A tyrosine on a strand of the target, a phage NinH family protein from Serratia, lies at the middle of the site where a 93-residue helical minibinder sits. Every structure and binding outcome here comes from prediction, and none from measurement.

Target: MDHLPTGVSTIPAILSAKTTNQTQLSVTLEISRGTLRKYLHDNAGAYHVVVNGVFYSRQGYQNGAAKQ

Starting binder: SKKRILRRLQVLKDFFEEQYKLEKSPTTKIVIKFIIQLISLGELFVKDPSLAPIPRKPIKFVKFLAKLAPSDIRNVIEISIDFAALIVEKLTQ

Structure prediction before any mutation:
Amino acid sequence: MDHLPTGVSTIPAILSAKTTNQTQLSVTLEISRGTLRKYLHDNAGAYHVVVNGVFYSRQGYQNGAAKQ
Amino acid sequence: SKKRILRRLQVLKDFFEEQYKLEKSPTTKIVIKFIIQLISLGELFVKDPSLAPIPRKPIKFVKFLAKLAPSDIRNVIEISIDFAALIVEKLTQ
Repeated sequence: MDHLPTGVSTIPAILSAKTTNQTQLSVTLEISRGTLRKYLHDNAGAYHVVVNGVFYSRQGYQNGAAKQ
Repeated sequence: SKKRILRRLQVLKDFFEEQYKLEKSPTTKIVIKFIIQLISLGELFVKDPSLAPIPRKPIKFVKFLAKLAPSDIRNVIEISIDFAALIVEKLTQ
């Protein structure tokens, strides 16, 4: 389940640790709750990753920065 | 914003620079070094979009090399490449 490198996690892994909740996590990651829920089942991190508290996703998933 | 994009690139760059220092496999270190270089090119492009766009061939090459990385870091590498490539593609349209 998760010998991910130090500083790397996924939304499901963070929530499984019971140290936060979906609302708090969405604020911390600077994404909408809708975006967060999109990745609740991405346990392996195939489509997103959290690196040192910063959310990244595959193509087009920088919706927190939607307009430049 | 340009500032937010640069911050997100720097977070990835710092992560991979640390991974480079810790990594013992020569093959994996090479892959990490290419990722750091790609991120650095993305930063330059964000700061000056008039620079020549990054060709798709080097991006595909780095994605191919990512398959050689250990599984524990592979997804992070692939997502980082996608983020850098997306920034370049959006700014060159």

That tyrosine is Y56. Binder helices 1 and 4 meet it and the nearby target valines V8, V49, V51 and V54, with salt bridges to target E30 and R58 on the flanks. Each design is compared with the working design, the best so far. All replacements are in the binder.

## Design 1

I73->V/N75->I changes a loop residue that rests on target P5 and a helix 4 residue that hydrogen-bonds to the backbone of target A44 and G45. Computed binding goes down. V73 only grazes the proline, I75 makes faint contacts, and binder I79 loses target S57. Isoleucine has no polar side-chain group to offer exposed backbone, a plausible cost, though either replacement could contribute.

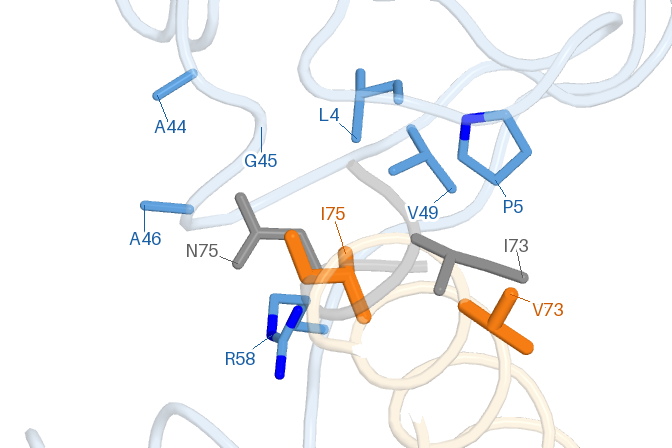
N75->I and I73->V near target P5, A44 and G45, with old side chains gray, new ones orange and target residues blue. Here and below, any dashes link polar atoms that lie close in one sampled model; the text counts only contacts that most of the models share.

## Design 2

In R8->K/I73->V/L86->D/I87->L, the main contact residue is R8 of helix 1, which lies against target V54 and Y56 and hydrogen-bonds with the backbone of target F55 and Y56. I73 rests on target P5, while L86 and I87 have little or no contact. Computed binding holds level, and the start remains the working design. Lysine, also long and positive, keeps the arginine's contacts. I73->V recurs without evident harm, pointing to N75->I as the likelier problem in design 1.

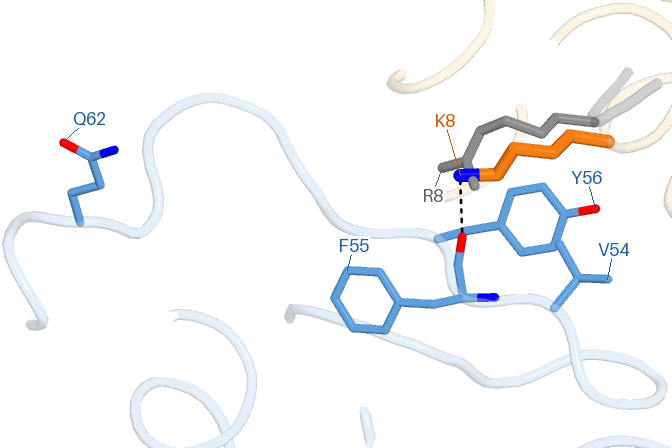
R8->K beside target V54, F55 and Y56.

## Design 3

L12->I/F15->R alters helix 1, where L12 touches target Y56 and F15 covers target P5, V8 and V51. The pair is computed to be strongly unfavorable. No reliable complex emerges. Putting a charge on a nonpolar patch is probably costly, and isoleucine's branch near the backbone may also fit poorly.

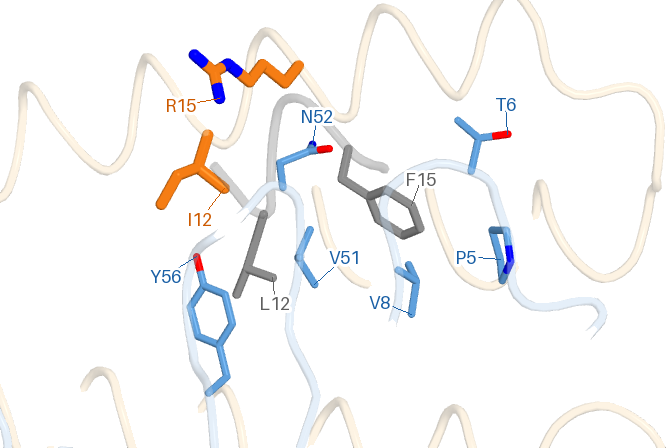
F15->R and L12->I overlaid on the earlier pose, near target P5, V8, V51 and Y56.

## Design 4

Next comes I5->D/R8->D/Q19->F/E78->D. I5 touches target Q68, R8 holds the strand around target Y56, Q19 brushes target P5, and E78 in helix 4 forms a salt bridge with target R58. Computed binding goes down sharply, leaving no trustworthy pose. Short, negative aspartate is unlikely to reproduce the backbone bonding of R8, but the other replacements may share the blame.

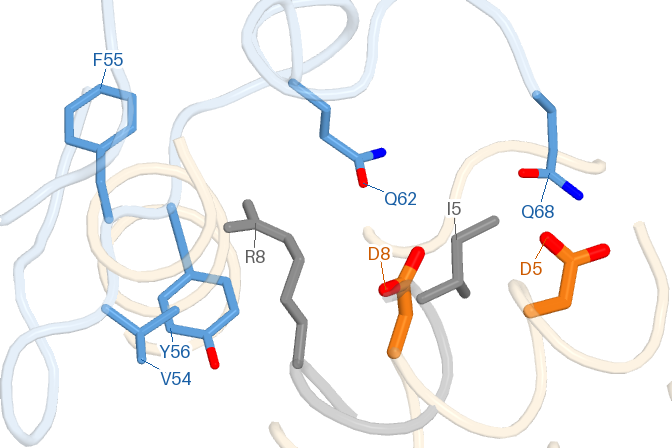
R8->D and I5->D overlaid on the earlier pose, with target V54, F55, Y56 and Q68.

## Design 5

R4->Q/F15->V/Q19->L/F83->S replaces the salt-bridge partner of target E30, both helix 1 residues near target P5, and a helix 4 ring that meets target Y56. This set is computed to be highly unfavorable, and the binder's placement is uncertain. Shrinking both phenylalanines plausibly strips away much of the nonpolar surface, just as a charge pair is removed.

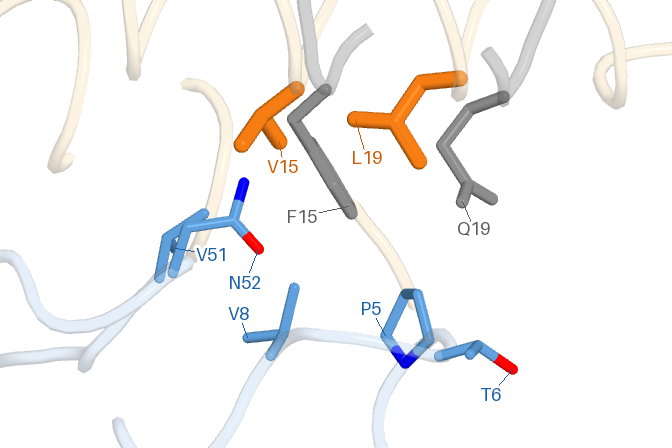
F15->V and Q19->L near target P5, V8 and V51.

## Design 6

E43->Q/V76->T pairs a helix 2 position away from the target with a helix 4 valine that contacts target V8. Computed binding goes up, making this the working design. T76 sits lightly against target V8, V49 and V51. Binder N75 trades its hydrogen bond to target A44 for one to target R58, and binder D82 loses its salt bridge to that arginine. These shifts do not clearly explain the gain.

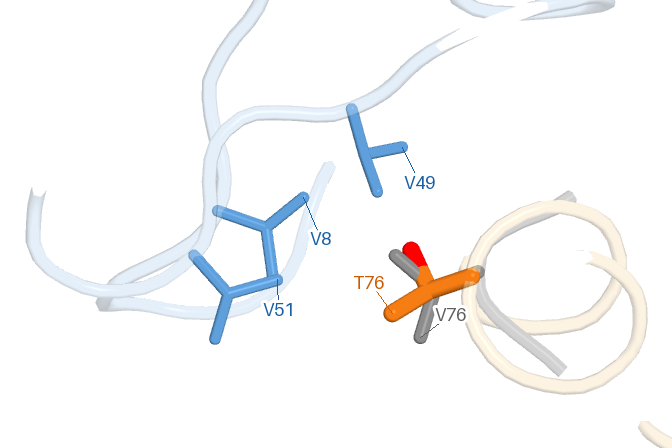
V76->T among target V8, V49 and V51.

## Design 7

Of F34->S/G42->A/F64->K/D82->H, the first three lie in helices 2 and 3, without steady target contact. D82, in helix 4, now only skims target R58 and Q59. The combination is computed to be favorable, and all four are carried forward. H82 lies against target R58 and hydrogen-bonds to its backbone, while binder N75 loses its bond to that residue. The histidine may help, but so may the distant changes, such as helix-favoring alanine replacing glycine.

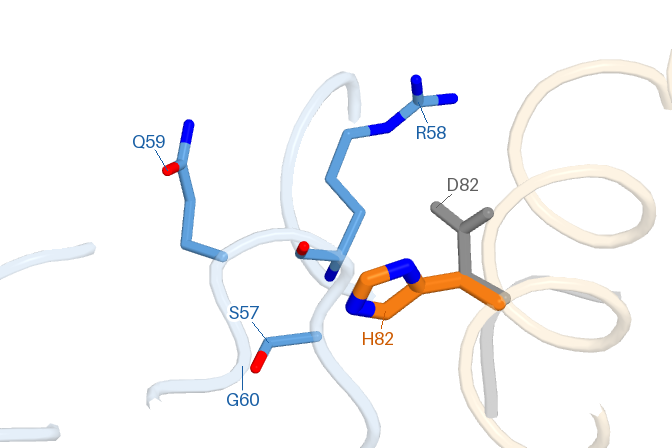
D82->H beside target R58 and Q59.

## Design 8

Q19->Y/F83->V changes a glutamine at the fringe of target P5 and T6, and the ring against target Y56. Computed binding is essentially unchanged, so design 7 stays. Y19 now rests on the proline, and V83 still reaches the tyrosine. A smaller nonpolar residue seems adequate at 83, unless the new ring at 19 offsets a loss.

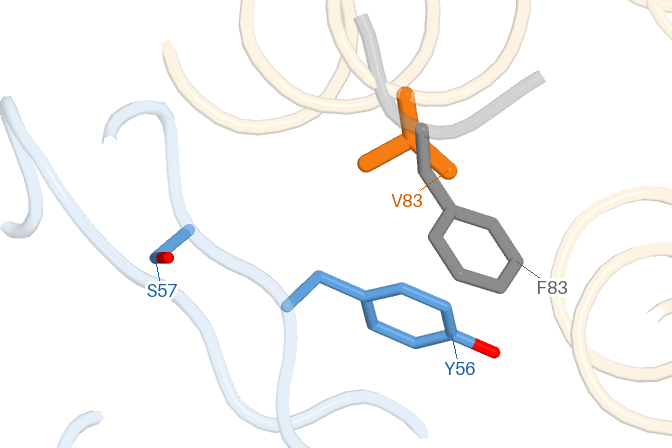
F83->V next to target Y56 and S57.

## Design 9

With L12->V/E78->Q, the residues at stake are a leucine now touching target V51 and Y56 and the glutamate paired with target R58. Computed binding goes down steeply. There is no dependable pose to inspect. Valine has less reach and glutamine lacks the charge for a salt bridge, so either could be responsible.

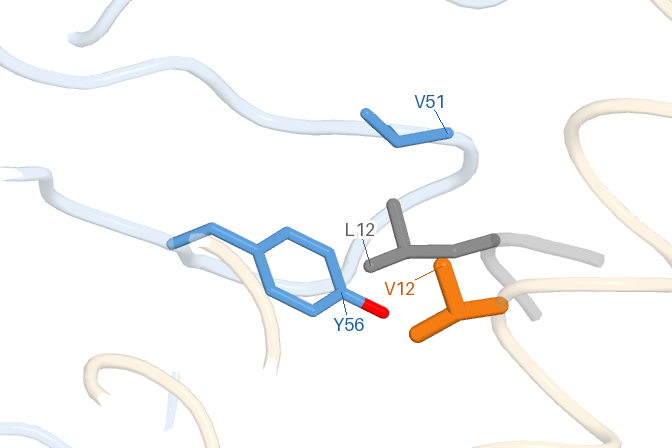
L12->V overlaid on the earlier pose, with target V51 and Y56.

## Design 10

R8->Q/L86->F changes the arginine along target V54, F55 and Y56, plus a helix 4 leucine with no steady contact. The result is computed to be very unfavorable. Q8 keeps target V54 and its own backbone bond to Y56, but loses the packing on that ring and the bond to F55. F86 stays off the target. Together with lysine's tolerance earlier, this suggests that position 8 needs a long, positive side chain.

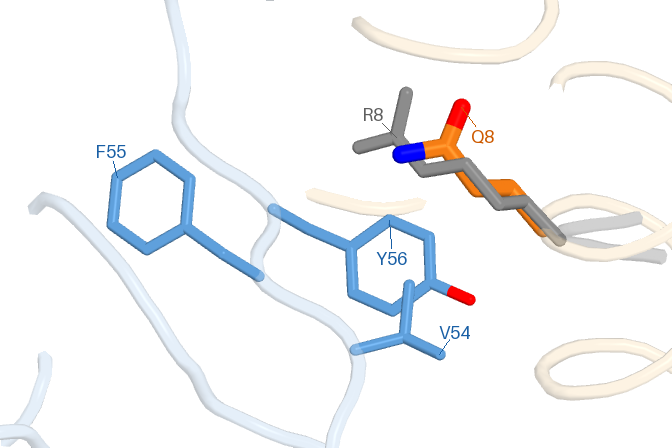
R8->Q against target V54, F55 and Y56.

## Design 11

V11->Y/E78->D involves a helix 1 valine nestled against target V51 and V54, and again the partner of target R58. Computed binding goes down by a wide margin, and no convincing complex forms. Tyrosine may be too bulky for the space, although the shortened acid is also a suspect.

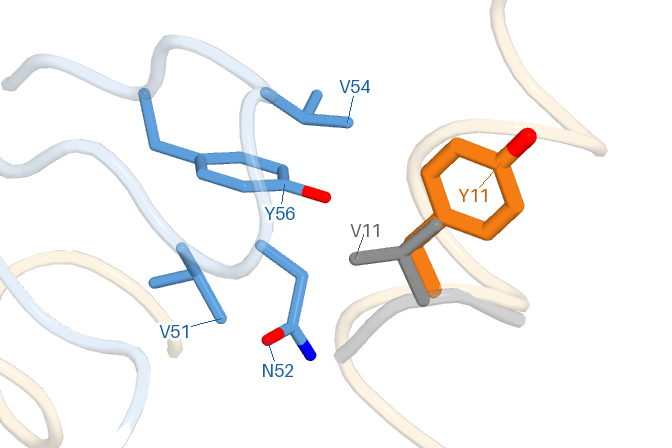
V11->Y near target V51, V54 and Y56.

## Design 12

F15->I/T76->M changes the ring over target P5, V8 and V51 and the threonine lightly touching the same valines. The pair is computed to be markedly unfavorable, with the pose unresolved. Isoleucine, like valine before it, branches close to the backbone and may suit position 15 poorly. Methionine could also crowd the shared patch.

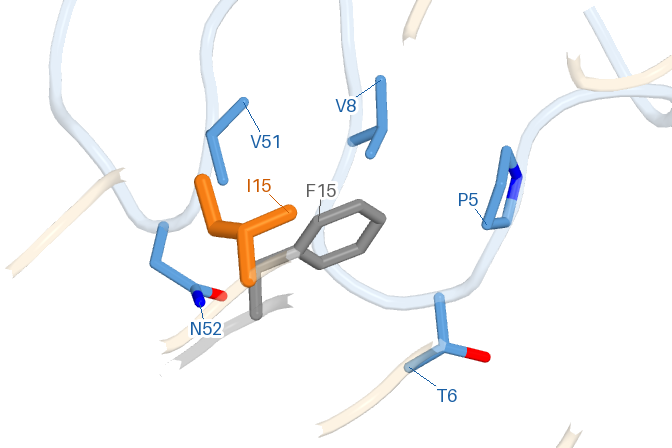
F15->I overlaid on the earlier pose, with target P5, V8 and V51.

## Design 13

In E78->D/F83->S, both old residues belong to helix 4, meeting target R58 and Y56 respectively. Computed binding goes down heavily. D78 keeps the salt bridge, but S83 hardly reaches the tyrosine, and binder N75 stops packing on target G45. Lost nonpolar cover on Y56 is the likelier cause, though every design with D78 has also fared badly.

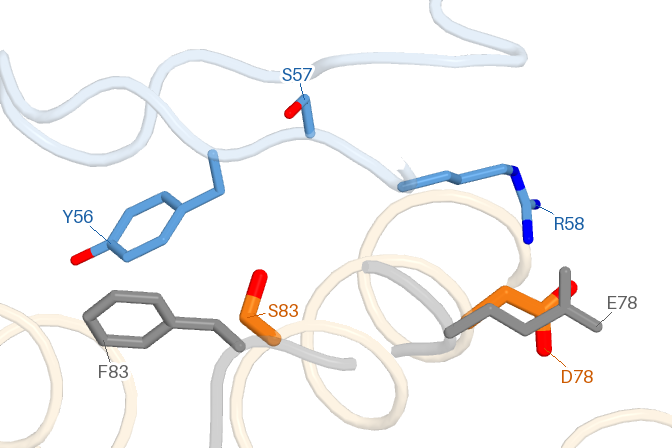
F83->S and E78->D with target Y56, S57 and R58.

## Design 14

L12->M/N75->Y/K90->G/Q93->L replaces the leucine on target V51 and Y56, the asparagine bonded to the backbone of target A44 and G45, and two residues near the binder's end that lack steady contact. The set is computed to be deeply unfavorable. No pose is credible. A large ring may not fit against the target loop, and methionine or a helix-loosening glycine could add to the cost.

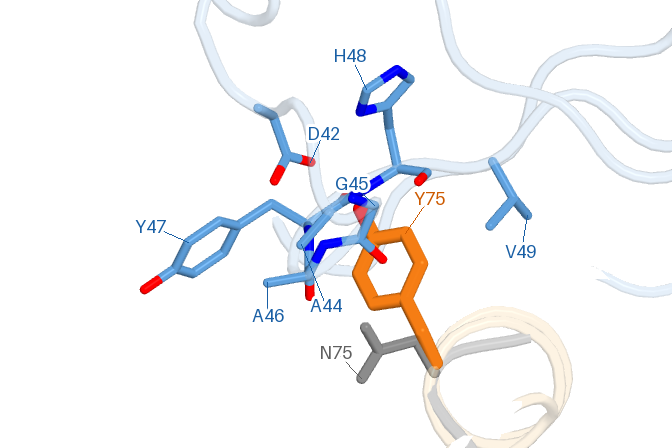
N75->Y overlaid on the earlier pose, near target A44, G45 and A46.

## Design 15

S25->N/I35->L/I77->L/H82->D combines three positions off the interface with a reversal of the histidine on target R58. Computed binding stays about where it was, and design 7 is kept. D82 contacts target Q59 instead, as does binder L86, and binder N75 regains its bond to target R58. These contacts may compensate, so histidine does not appear essential.

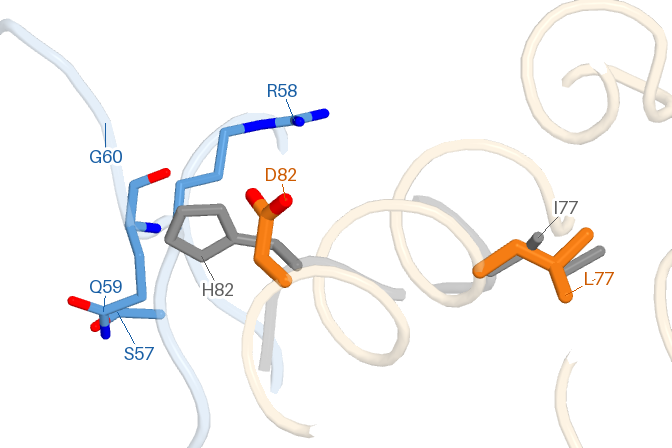
H82->D and I77->L, with target R58 and Q59.

## Design 16

F15->L/F83->Y changes the ring on target P5, V8 and V51 and the ring on target Y56. Computed binding goes up, and both replacements are kept. L15 contacts target G7, V8 and V51, while Y83 stays on Y56. Binder V11 now reaches that tyrosine too, and binder Q19 hydrogen-bonds to the backbone of target T6. Binder L12 loses target V51, and binder N75 loses its bond to target G45. Leucine, nonpolar and branched farther out than valine or isoleucine, may let helix 1 settle better, but its effect cannot be separated from that of Y83.

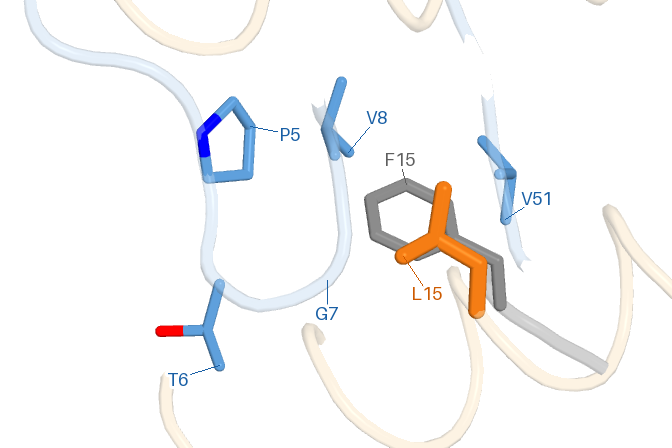
F15->L among target P5, G7, V8 and V51.

## What the target wants

Design 16 is the best overall, with computed binding far above the start. It carries F15->L/F34->S/G42->A/E43->Q/F64->K/V76->T/D82->H/F83->Y.

Final binder: SKKRILRRLQVLKDLFEEQYKLEKSPTTKIVIKSIIQLISLAQLFVKDPSLAPIPRKPIKFVKKLAKLAPSDIRNTIEISIHYAALIVEKLTQ

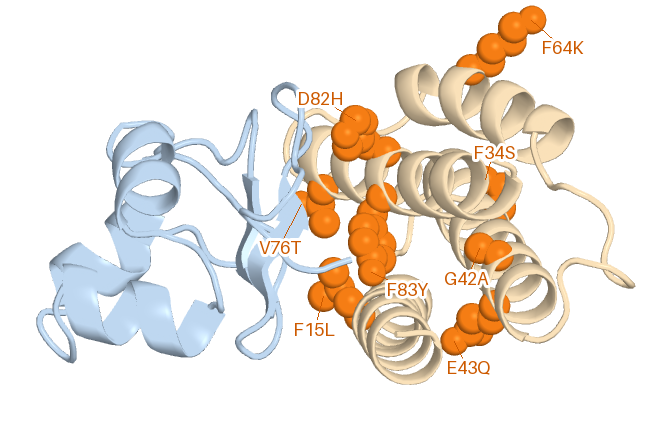
The final complex, with the target pale blue, the binder pale orange and side chains that differ from the start as orange spheres.

The predictions favor a nonpolar cover for target Y56 and the neighboring valines: compact valine at binder position 11, leucine at 12, leucine or phenylalanine at 15, the untested isoleucine at 79, and tyrosine, phenylalanine or perhaps valine at 83. Position 8 appears to need arginine or lysine to lie along the strand and bond to its backbone. At the rim, the best designs keep binder R4 opposite target E30, binder E78 opposite target R58 and binder N75 by target G45, with threonine at 76 and some freedom at 82.

The predictions argue against glutamine or aspartate at 8, bulk at 11, arginine, valine or isoleucine at 15, serine at 83, and the tested departures from L12, N75 and E78. Since replacements always came in groups, each of these preferences is an inference.